Antibody mutations at a mixed polar and nonpolar site on a cytochrome c domain

The site posed a problem of mixed chemistry. Charged and polar side chains on helices lay beside loops bearing proline and methionine, so a binder had to cover nonpolar surface while supplying partners for the polar groups it buried. The target was a cytochrome c domain-containing protein from Flavobacteriia, and the binder was an antibody Fv. All structures and binding effects here were computed, not measured, and may be mistaken.

Target sequence: MKTKLTTLAFIFLTLIWTSCSDSDNDEITPDPPPTSGDVTYTNSIKSIVSGNCLSCHGSSPTNGAPMSLTTYTMVKDAALNRGLITLVENGTMPKDGSLSTAQKKAFSDWKSDGYLE

Starting Fv: VH: EVQLVESGGGLVQPGGSLRLSCAASGFTLSDYYMHWVRQAPGKGLEWVGWINAGSSGTNYADSVKGRFTISADTSKNTAYLQMNSLRAEDTAVYYCARDGYTTSPTTISTPEDDYWGQGTLVTVSS VL: DIQMTQSPSSLSASVGDRVTITCRASQDIDHFLAWYQQKPGKAPKLLIYSADNLKSGVPSRFSGSGSGTDFTLTISSLQPEDFATYYCQQQLLFPWTFGQGTKVEIK

Structure prediction before any mutation:
Amino acid sequence: MKTKLTTLAFIFLTLIWTSCSDSDNDEITPDPPPTSGDVTYTNSIKSIVSGNCLSCHGSSPTNGAPMSLTTYTMVKDAALNRGLITLVENGTMPKDGSLSTAQKKAFSDWKSDGYLE
Amino acid sequence: EVQLVESGGGLVQPGGSLRLSCAASGFTLSDYYMHWVRQAPGKGLEWVGWINAGSSGTNYADSVKGRFTISADTSKNTAYLQMNSLRAEDTAVYYCARDGYTTSPTTISTPEDDYWGQGTLVTVSS
Amino acid sequence: DIQMTQSPSSLSASVGDRVTITCRASQDIDHFLAWYQQKPGKAPKLLIYSADNLKSGVPSRFSGSGSGTDFTLTISSLQPEDFATYYCQQQLLFPWTFGQGTKVEIK
Repeated sequence: MKTKLTTLAFIFLTLIWTSCSDSDNDEITPDPPPTSGDVTYTNSIKSIVSGNCLSCHGSSPTNGAPMSLTTYTMVKDAALNRGLITLVENGTMPKDGSLSTAQKKAFSDWKSDGYLE
Repeated sequence: EVQLVESGGGLVQPGGSLRLSCAASGFTLSDYYMHWVRQAPGKGLEWVGWINAGSSGTNYADSVKGRFTISADTSKNTAYLQMNSLRAEDTAVYYCARDGYTTSPTTISTPEDDYWGQGTLVTVSS
Repeated sequence: DIQMTQSPSSLSASVGDRVTITCRASQDIDHFLAWYQQKPGKAPKLLIYSADNLKSGVPSRFSGSGSGTDFTLTISSLQPEDFATYYCQQQLLFPWTFGQGTKVEIK
């Protein structure tokens, strides 16, 4: 899989960067694709939000919910600025159910991995 | 430039009603959350409630639930606080404020970009 | 509701003094805390957001620190324009709540 392989032993070009060792060569390309271990909005967070949050945080928020959580940008903003992950981890959200330990960990991993889409 | 101008304050008897207005300029009301915050003479700040003018969603402090209603007219770029069944303890300067949180699906909020009006005094006294 | 307790309720200080104001939340609010300055007859002005971020245009003598339940506003060298009342506010859960305020007066 040469075309998608971006990571290892990348010494790279020169160098070839296939990617063994590296936090170093975030060259000037703006957004490398996530590594296979990263939690992303698309691979994890979207389904958790859709399954647990959109009854109140849908396109027309209900039950006193202040905001929608229907897009990546909205969920990222809520995590950055509205305490989404804090409230999920302490069990305050969702109000009408609970997330599993694995689902809560997905939110904390998403934060640690840089809120990737 | 962003401006918020409150109006509608005055003297009212206990049990009476009053409607405050918050005229907004320099931004589109439906893209932000609007808050009412009050301050009794010589006292601290108390949050009253908010509206998401885009969705009409609201939330209220327990001290005013059932008596106060926040609404918005996006065509006039104006938020309102309807105060009913007024009590002496509702005497305060009422501020409207915009926080930096956006309702836009494509924009990240800027929490430092708050704006406050200069306030309007409501006196509830017999 | 999350209660916010400020200390002290008032203090007297001279120009040039280092001033420290504390704020305690009744539960963990992470970093979702703001500090405001208010002068008589004026609306509050935001100084610090998210516990430790200085609002653009606020003098660098103001700083915020803390997370969880214990927070501090520091003025490193008090200036004449800093005599005011200061409020903390938690922004994690509604109702948003303010501390009782700390009045900083001229000694």

Residues were numbered sequentially along each chain. Antibody residues are marked heavy or light, and the others belong to the target. In the starting model, heavy CDR-H3 lay along the target from Thr71 to Arg82, heavy Tyr33 and Trp50 met Pro66, and the light chain covered Gly83, Thr86 and Leu87.

Round 1 introduced heavy N52L/P111L. Heavy Asn52, in CDR-H2, had grazed Pro66, and heavy Pro111, in CDR-H3, had rested on Asn81. The calculation favored the pair, which became the current lead. Each leucine kept its predecessor's contact, and light Trp96 now packed against Arg82. Replacing proline may have let the loop settle differently, but neither mutation was tested alone.

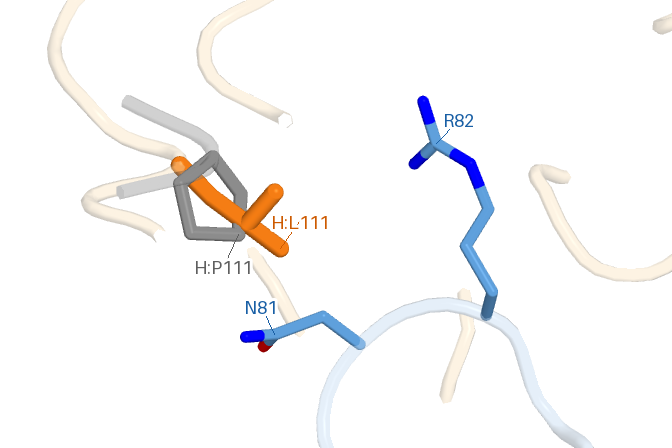
Heavy P111L near Asn81 and Arg82, with the old side chain gray, the new one orange and target residues blue. Each close-up shows one of several predicted models, with close polar atoms joined by dashes; some don't hold up in repeat predictions, and the text doesn't count them.

Round 2 tried heavy S55Y, at a CDR-H2 serine with no lasting target contact. It scored below the current lead. The tyrosine reached Pro61 and Ser68, and heavy Tyr101 picked up Ala78, so the contacts did not explain the decline.

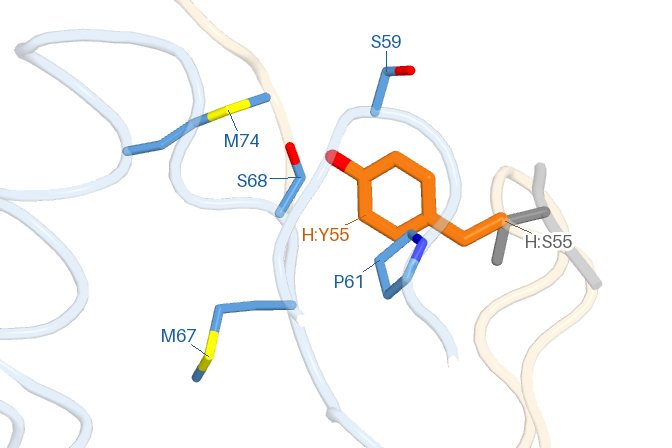
Heavy S55Y, with the old binder laid onto the new pose, near Ser59, Pro61, Met67, Ser68 and Met74.

Round 3 combined heavy S55Y/T103N. Heavy Ser55 had no steady partner, and heavy Thr103, in CDR-H3, only brushed Met74. This design scored above the current lead and replaced it. Heavy Tyr55 again met Pro61 and Ser68, while heavy Asn103 packed against Met67 and Ser68 and hydrogen-bonded to the Ser68 backbone. Comparison with round 2 credited the asparagine, whose amide probably suited the exposed backbone. Whether the tyrosine helped alongside it remained unknown.

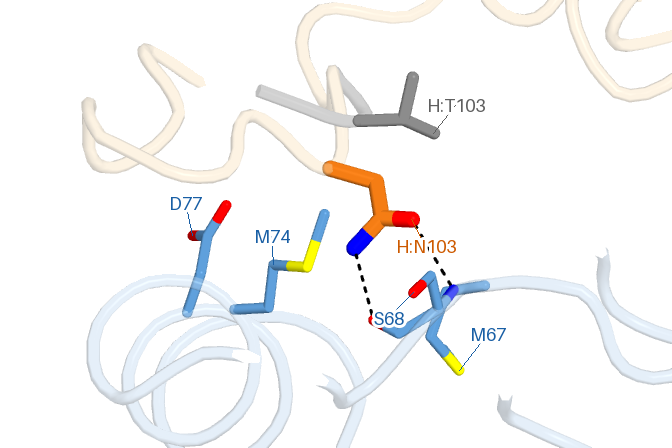
Heavy T103N beside Met67, Ser68, Met74 and Asp77.

Round 4 made heavy S109R with light F94L. Heavy Ser109 had hydrogen-bonded to Asp77 through both backbone and side chain, and light Phe94, in CDR-L3, had covered Pro66. The calculation strongly disfavored the pair. The pose shifted, leaving the arginine only marginally near Asn81 and the leucine near Gly64 and Pro66. Arginine formed no salt bridge with Asp77 and may have been too long to replace serine, though losing the aromatic ring could also have mattered.

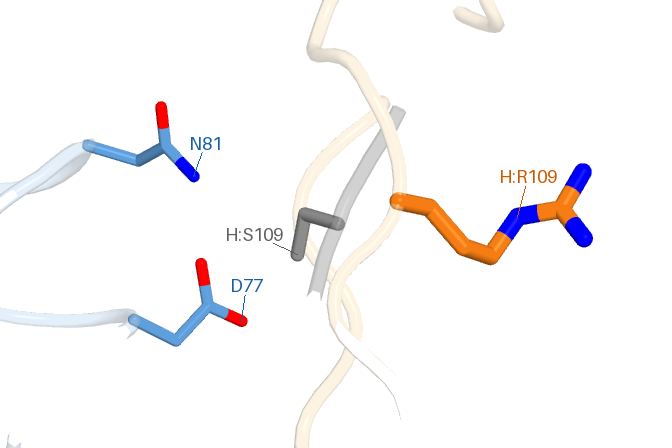
Heavy S109R with Asp77 and Asn81.

Round 5 tested heavy P105D. This CDR-H3 proline had packed on Met74 and made a backbone hydrogen bond to Thr71. The mutant scored below the current lead. Aspartate touched both residues, but the backbone bond moved to Thr73, which heavy Ile108 no longer contacted. New hydrogen bonds elsewhere did not compensate. A charge beside methionine, or a looser loop, may have been the cost.

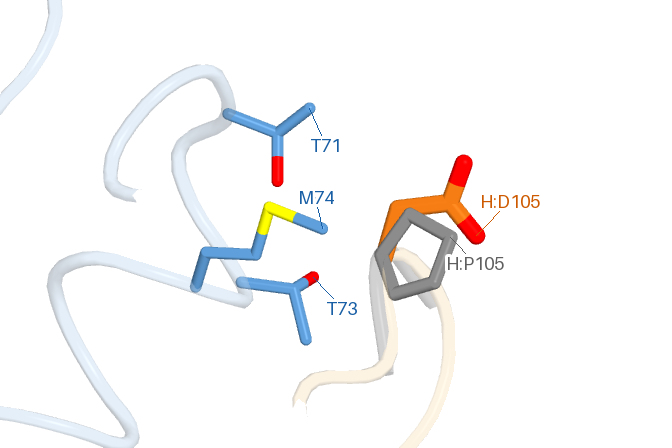
Heavy P105D among Thr71, Thr73 and Met74.

Round 6 paired heavy D99T with light F32Y. In the current lead, heavy Asp99 of CDR-H3 formed a salt bridge with Arg82, and light Phe32 of CDR-L1 lay against Asn81, Arg82 and Gly83. The result was disfavored. Both new residues lacked contact with Arg82, although heavy Tyr33 now hydrogen-bonded to it. Heavy Tyr101 also left Asp77 and Ala78, and heavy Pro105 lost its bond to Thr71. The missing charge pair was a plausible cause, not separable here from the added hydroxyl.

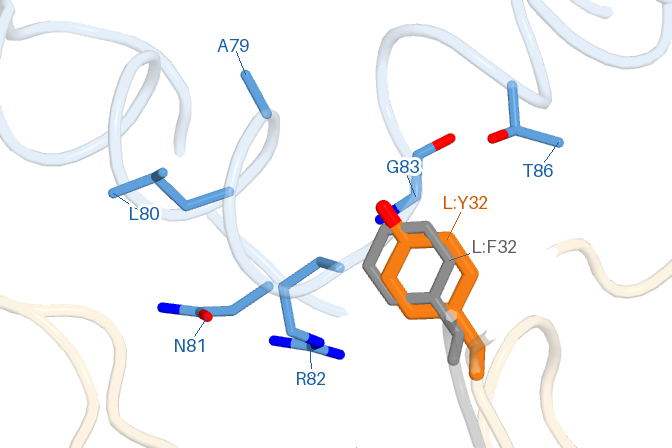
Light F32Y near Ala79, Leu80, Asn81, Arg82, Gly83 and Thr86.

Round 7 changed only that Arg82 partner, through heavy D99V. The design scored far below the current lead. Valine made no steady contact, heavy Tyr101 again lost Asp77 and Ala78, and heavy Asn103 stopped packing on Ser68. The salt bridge appeared both to balance the arginine's charge and to position the rest of CDR-H3.

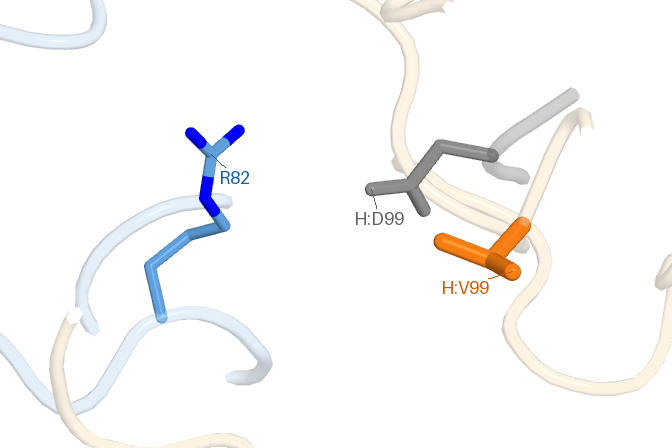
Heavy D99V and the target's Arg82.

In round 8, heavy N103S/P105D replaced the asparagine that met Met67 and Ser68 and the proline that met Thr71 and Met74. The calculation disfavored this heavily. The aspartate behaved as in round 5, while the serine only skimmed Met74. The steeper drop than with P105D alone suggested that serine was too short to reach the Ser68 backbone.

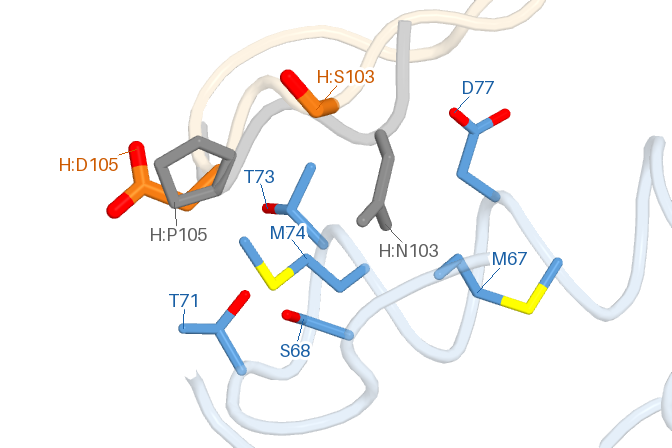
Heavy N103S/P105D with Met67, Ser68, Thr71, Thr73, Met74 and Asp77.

Round 9 brought heavy T107G/I108Q into CDR-H3. Heavy Thr107 had lightly touched Thr73 and Asp77, whereas heavy Ile108 had nestled against Thr73, Lys76, Asp77 and Leu80. The pair scored below the current lead. Glycine stayed faintly in touch with Thr73, and glutamine found no stable partner. Lost nonpolar packing on the helix was the likely reason, though glycine could also have loosened the loop.

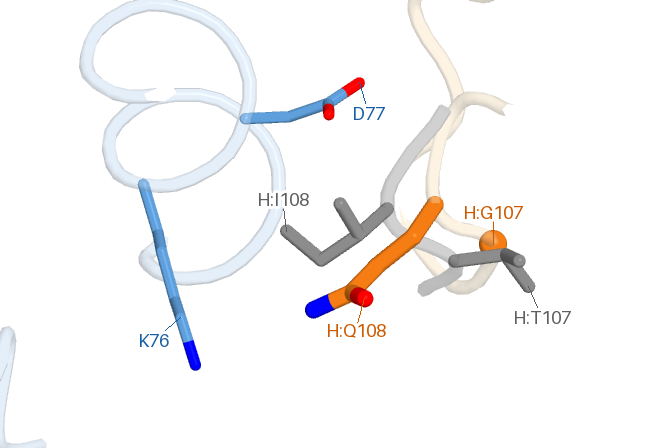
Heavy T107G/I108Q, with the old binder laid onto the new pose, beside Lys76 and Asp77.

Round 10 examined heavy N59H/P105K. Heavy Asn59, in CDR-H2, had grazed Gly64, and heavy Pro105 had engaged Thr71 and Met74. This combination was disfavored. Histidine held no contact, and lysine, like aspartate earlier, touched Thr71 and Met74 with its backbone bond moved to Thr73. Similar behavior from opposite charges hinted that proline's compact, rigid ring mattered, although the histidine may have contributed.

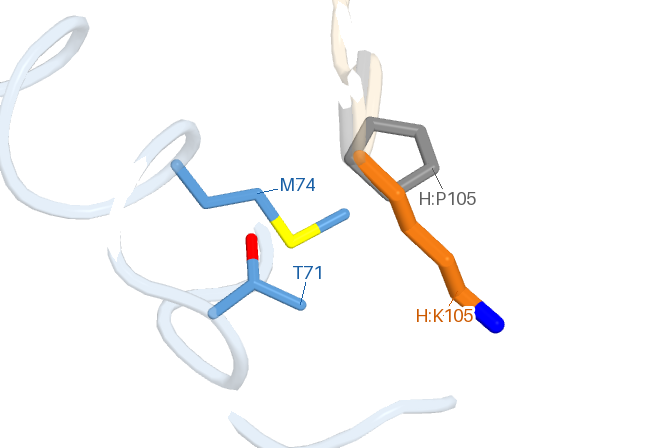
Heavy P105K next to Thr71 and Met74.

Round 11 applied heavy N103F to the asparagine that packed on Met67 and bonded to the Ser68 backbone. It scored well below the current lead. The ring kept Met67 but lost Ser68 entirely. Nonpolar bulk apparently could not substitute for a well-placed amide.

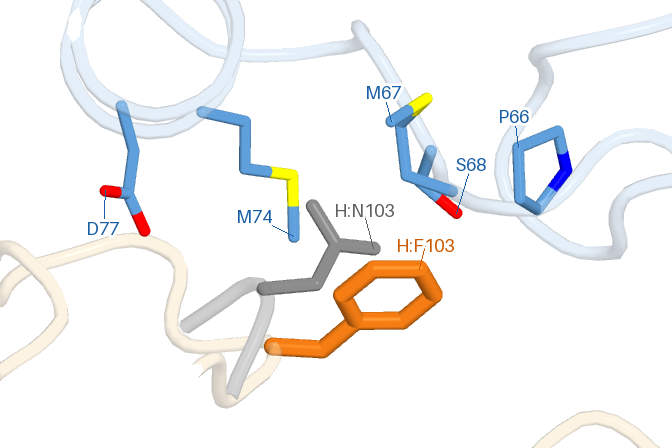
Heavy N103F amid Pro66, Met67, Ser68, Met74 and Asp77.

Round 12 joined heavy D99W with light W96T, altering the salt bridge to Arg82 and the CDR-L3 ring that packed against it. The calculation strongly disfavored the design. Neither replacement held the target, the pose moved, and heavy Tyr101 and Ile108 lost helix contacts. A new backbone bond from heavy Thr102 to Arg82 seemed a poor substitute for the charge and aromatic cover.

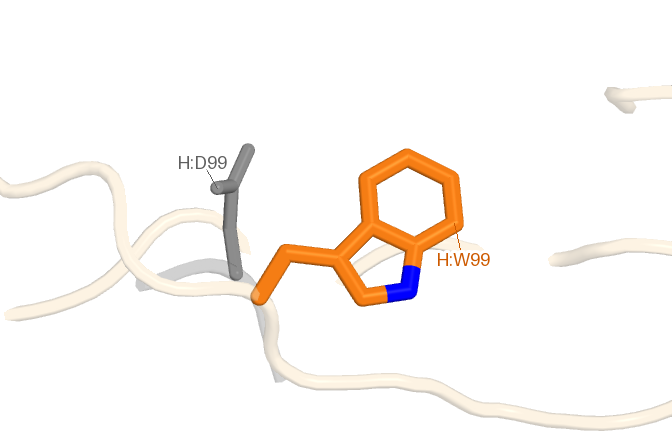
Heavy D99W, with the old binder laid onto the new pose and no target residue close enough to draw.

Round 13 tried heavy D99H with light L93M. Heavy Asp99 had paired with Arg82, and light Leu93, in CDR-L3, had touched Leu87. The design fell far below the current lead. Methionine kept Leu87 and added Thr92, but histidine made no steady contact, and heavy Tyr101 and Ile108 again lost helix contacts. As in round 6, a hydrogen bond from heavy Tyr33 to Arg82 apparently could not replace the carboxylate.

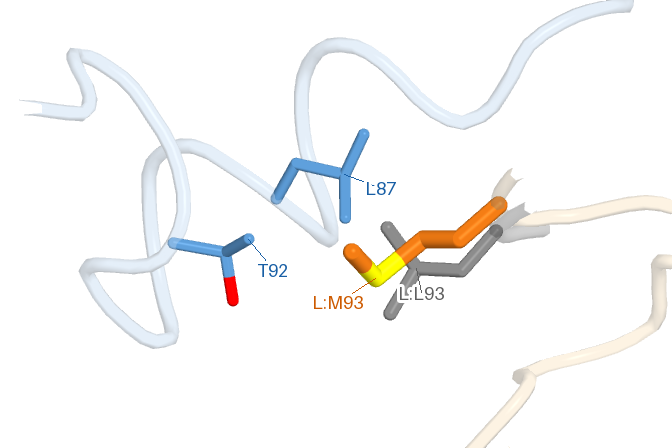
Light L93M with Leu87 and Thr92.

Round 14 made heavy L52R, where the leucine by then had no steady target contact. The calculation favored it, and it became the current lead. Arginine made no steady contact either, and heavy Tyr101 lost Ala78, so the contacts left the gain unexplained. Longer-range attraction to the acidic target was one possibility.

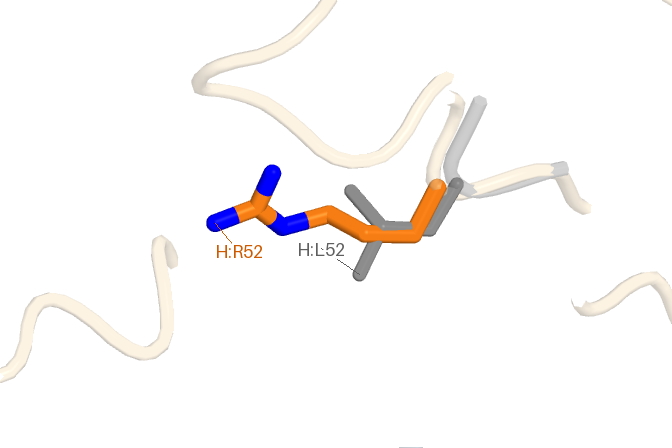
Heavy L52R, with no target residue close enough to draw.

Round 15 tested heavy R52F/N103S. Heavy Arg52 had no direct partner, while heavy Asn103 lay against Met67, Ser68 and Met74 and bonded to the Ser68 backbone. The pair scored below the current lead. Phenylalanine stayed clear of the target, and serine only brushed Ser68 and Met74. The lost hydrogen bond echoed round 8, though removing the arginine may also have counted.

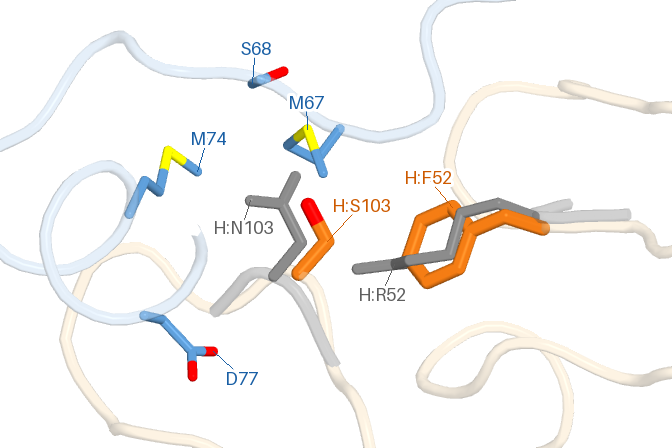
Heavy R52F/N103S, with Met67, Ser68, Met74 and Asp77 drawn.

The best design overall came from round 14 and carried heavy N52R/S55Y/T103N/P111L with an unchanged light chain. It scored far above the start, with a confidently predicted interface.

Final Fv: VH: EVQLVESGGGLVQPGGSLRLSCAASGFTLSDYYMHWVRQAPGKGLEWVGWIRAGYSGTNYADSVKGRFTISADTSKNTAYLQMNSLRAEDTAVYYCARDGYTNSPTTISTLEDDYWGQGTLVTVSS VL: DIQMTQSPSSLSASVGDRVTITCRASQDIDHFLAWYQQKPGKAPKLLIYSADNLKSGVPSRFSGSGSGTDFTLTISSLQPEDFATYYCQQQLLFPWTFGQGTKVEIK

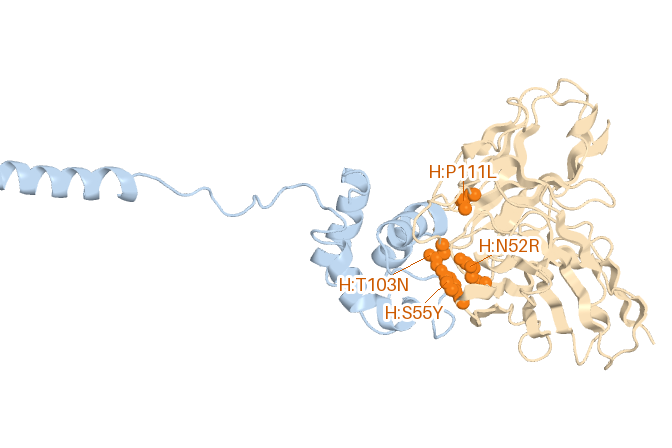
The final complex, with the target pale blue, the binder pale orange and side chains differing from the start as orange spheres.

The predictions most clearly favored a carboxylate at heavy 99 for Arg82 and an asparagine at heavy 103 for the Ser68 backbone. They also favored proline at heavy 105 against Met74 and, on evidence from paired mutations, nonpolar heavy Ile108 against the helix and small, polar heavy Ser109 at Asp77. The favored model surrounded Arg82 with the rings of heavy Tyr101 and light Phe32 and Trp96, and covered Pro66 with heavy Tyr33 and Trp50 and light Phe94. Light Leu92 and Leu93 met Leu87, and light Asp30 hydrogen-bonded to Thr86. Arginine was preferred to leucine at heavy 52, for no visible structural reason. The changes to avoid, by these predictions, were removing the charge at heavy 99, shortening the amide at heavy 103 or swapping it for a ring, and putting charged residues at heavy 105. Added contacts alone were no guarantee of better predicted binding.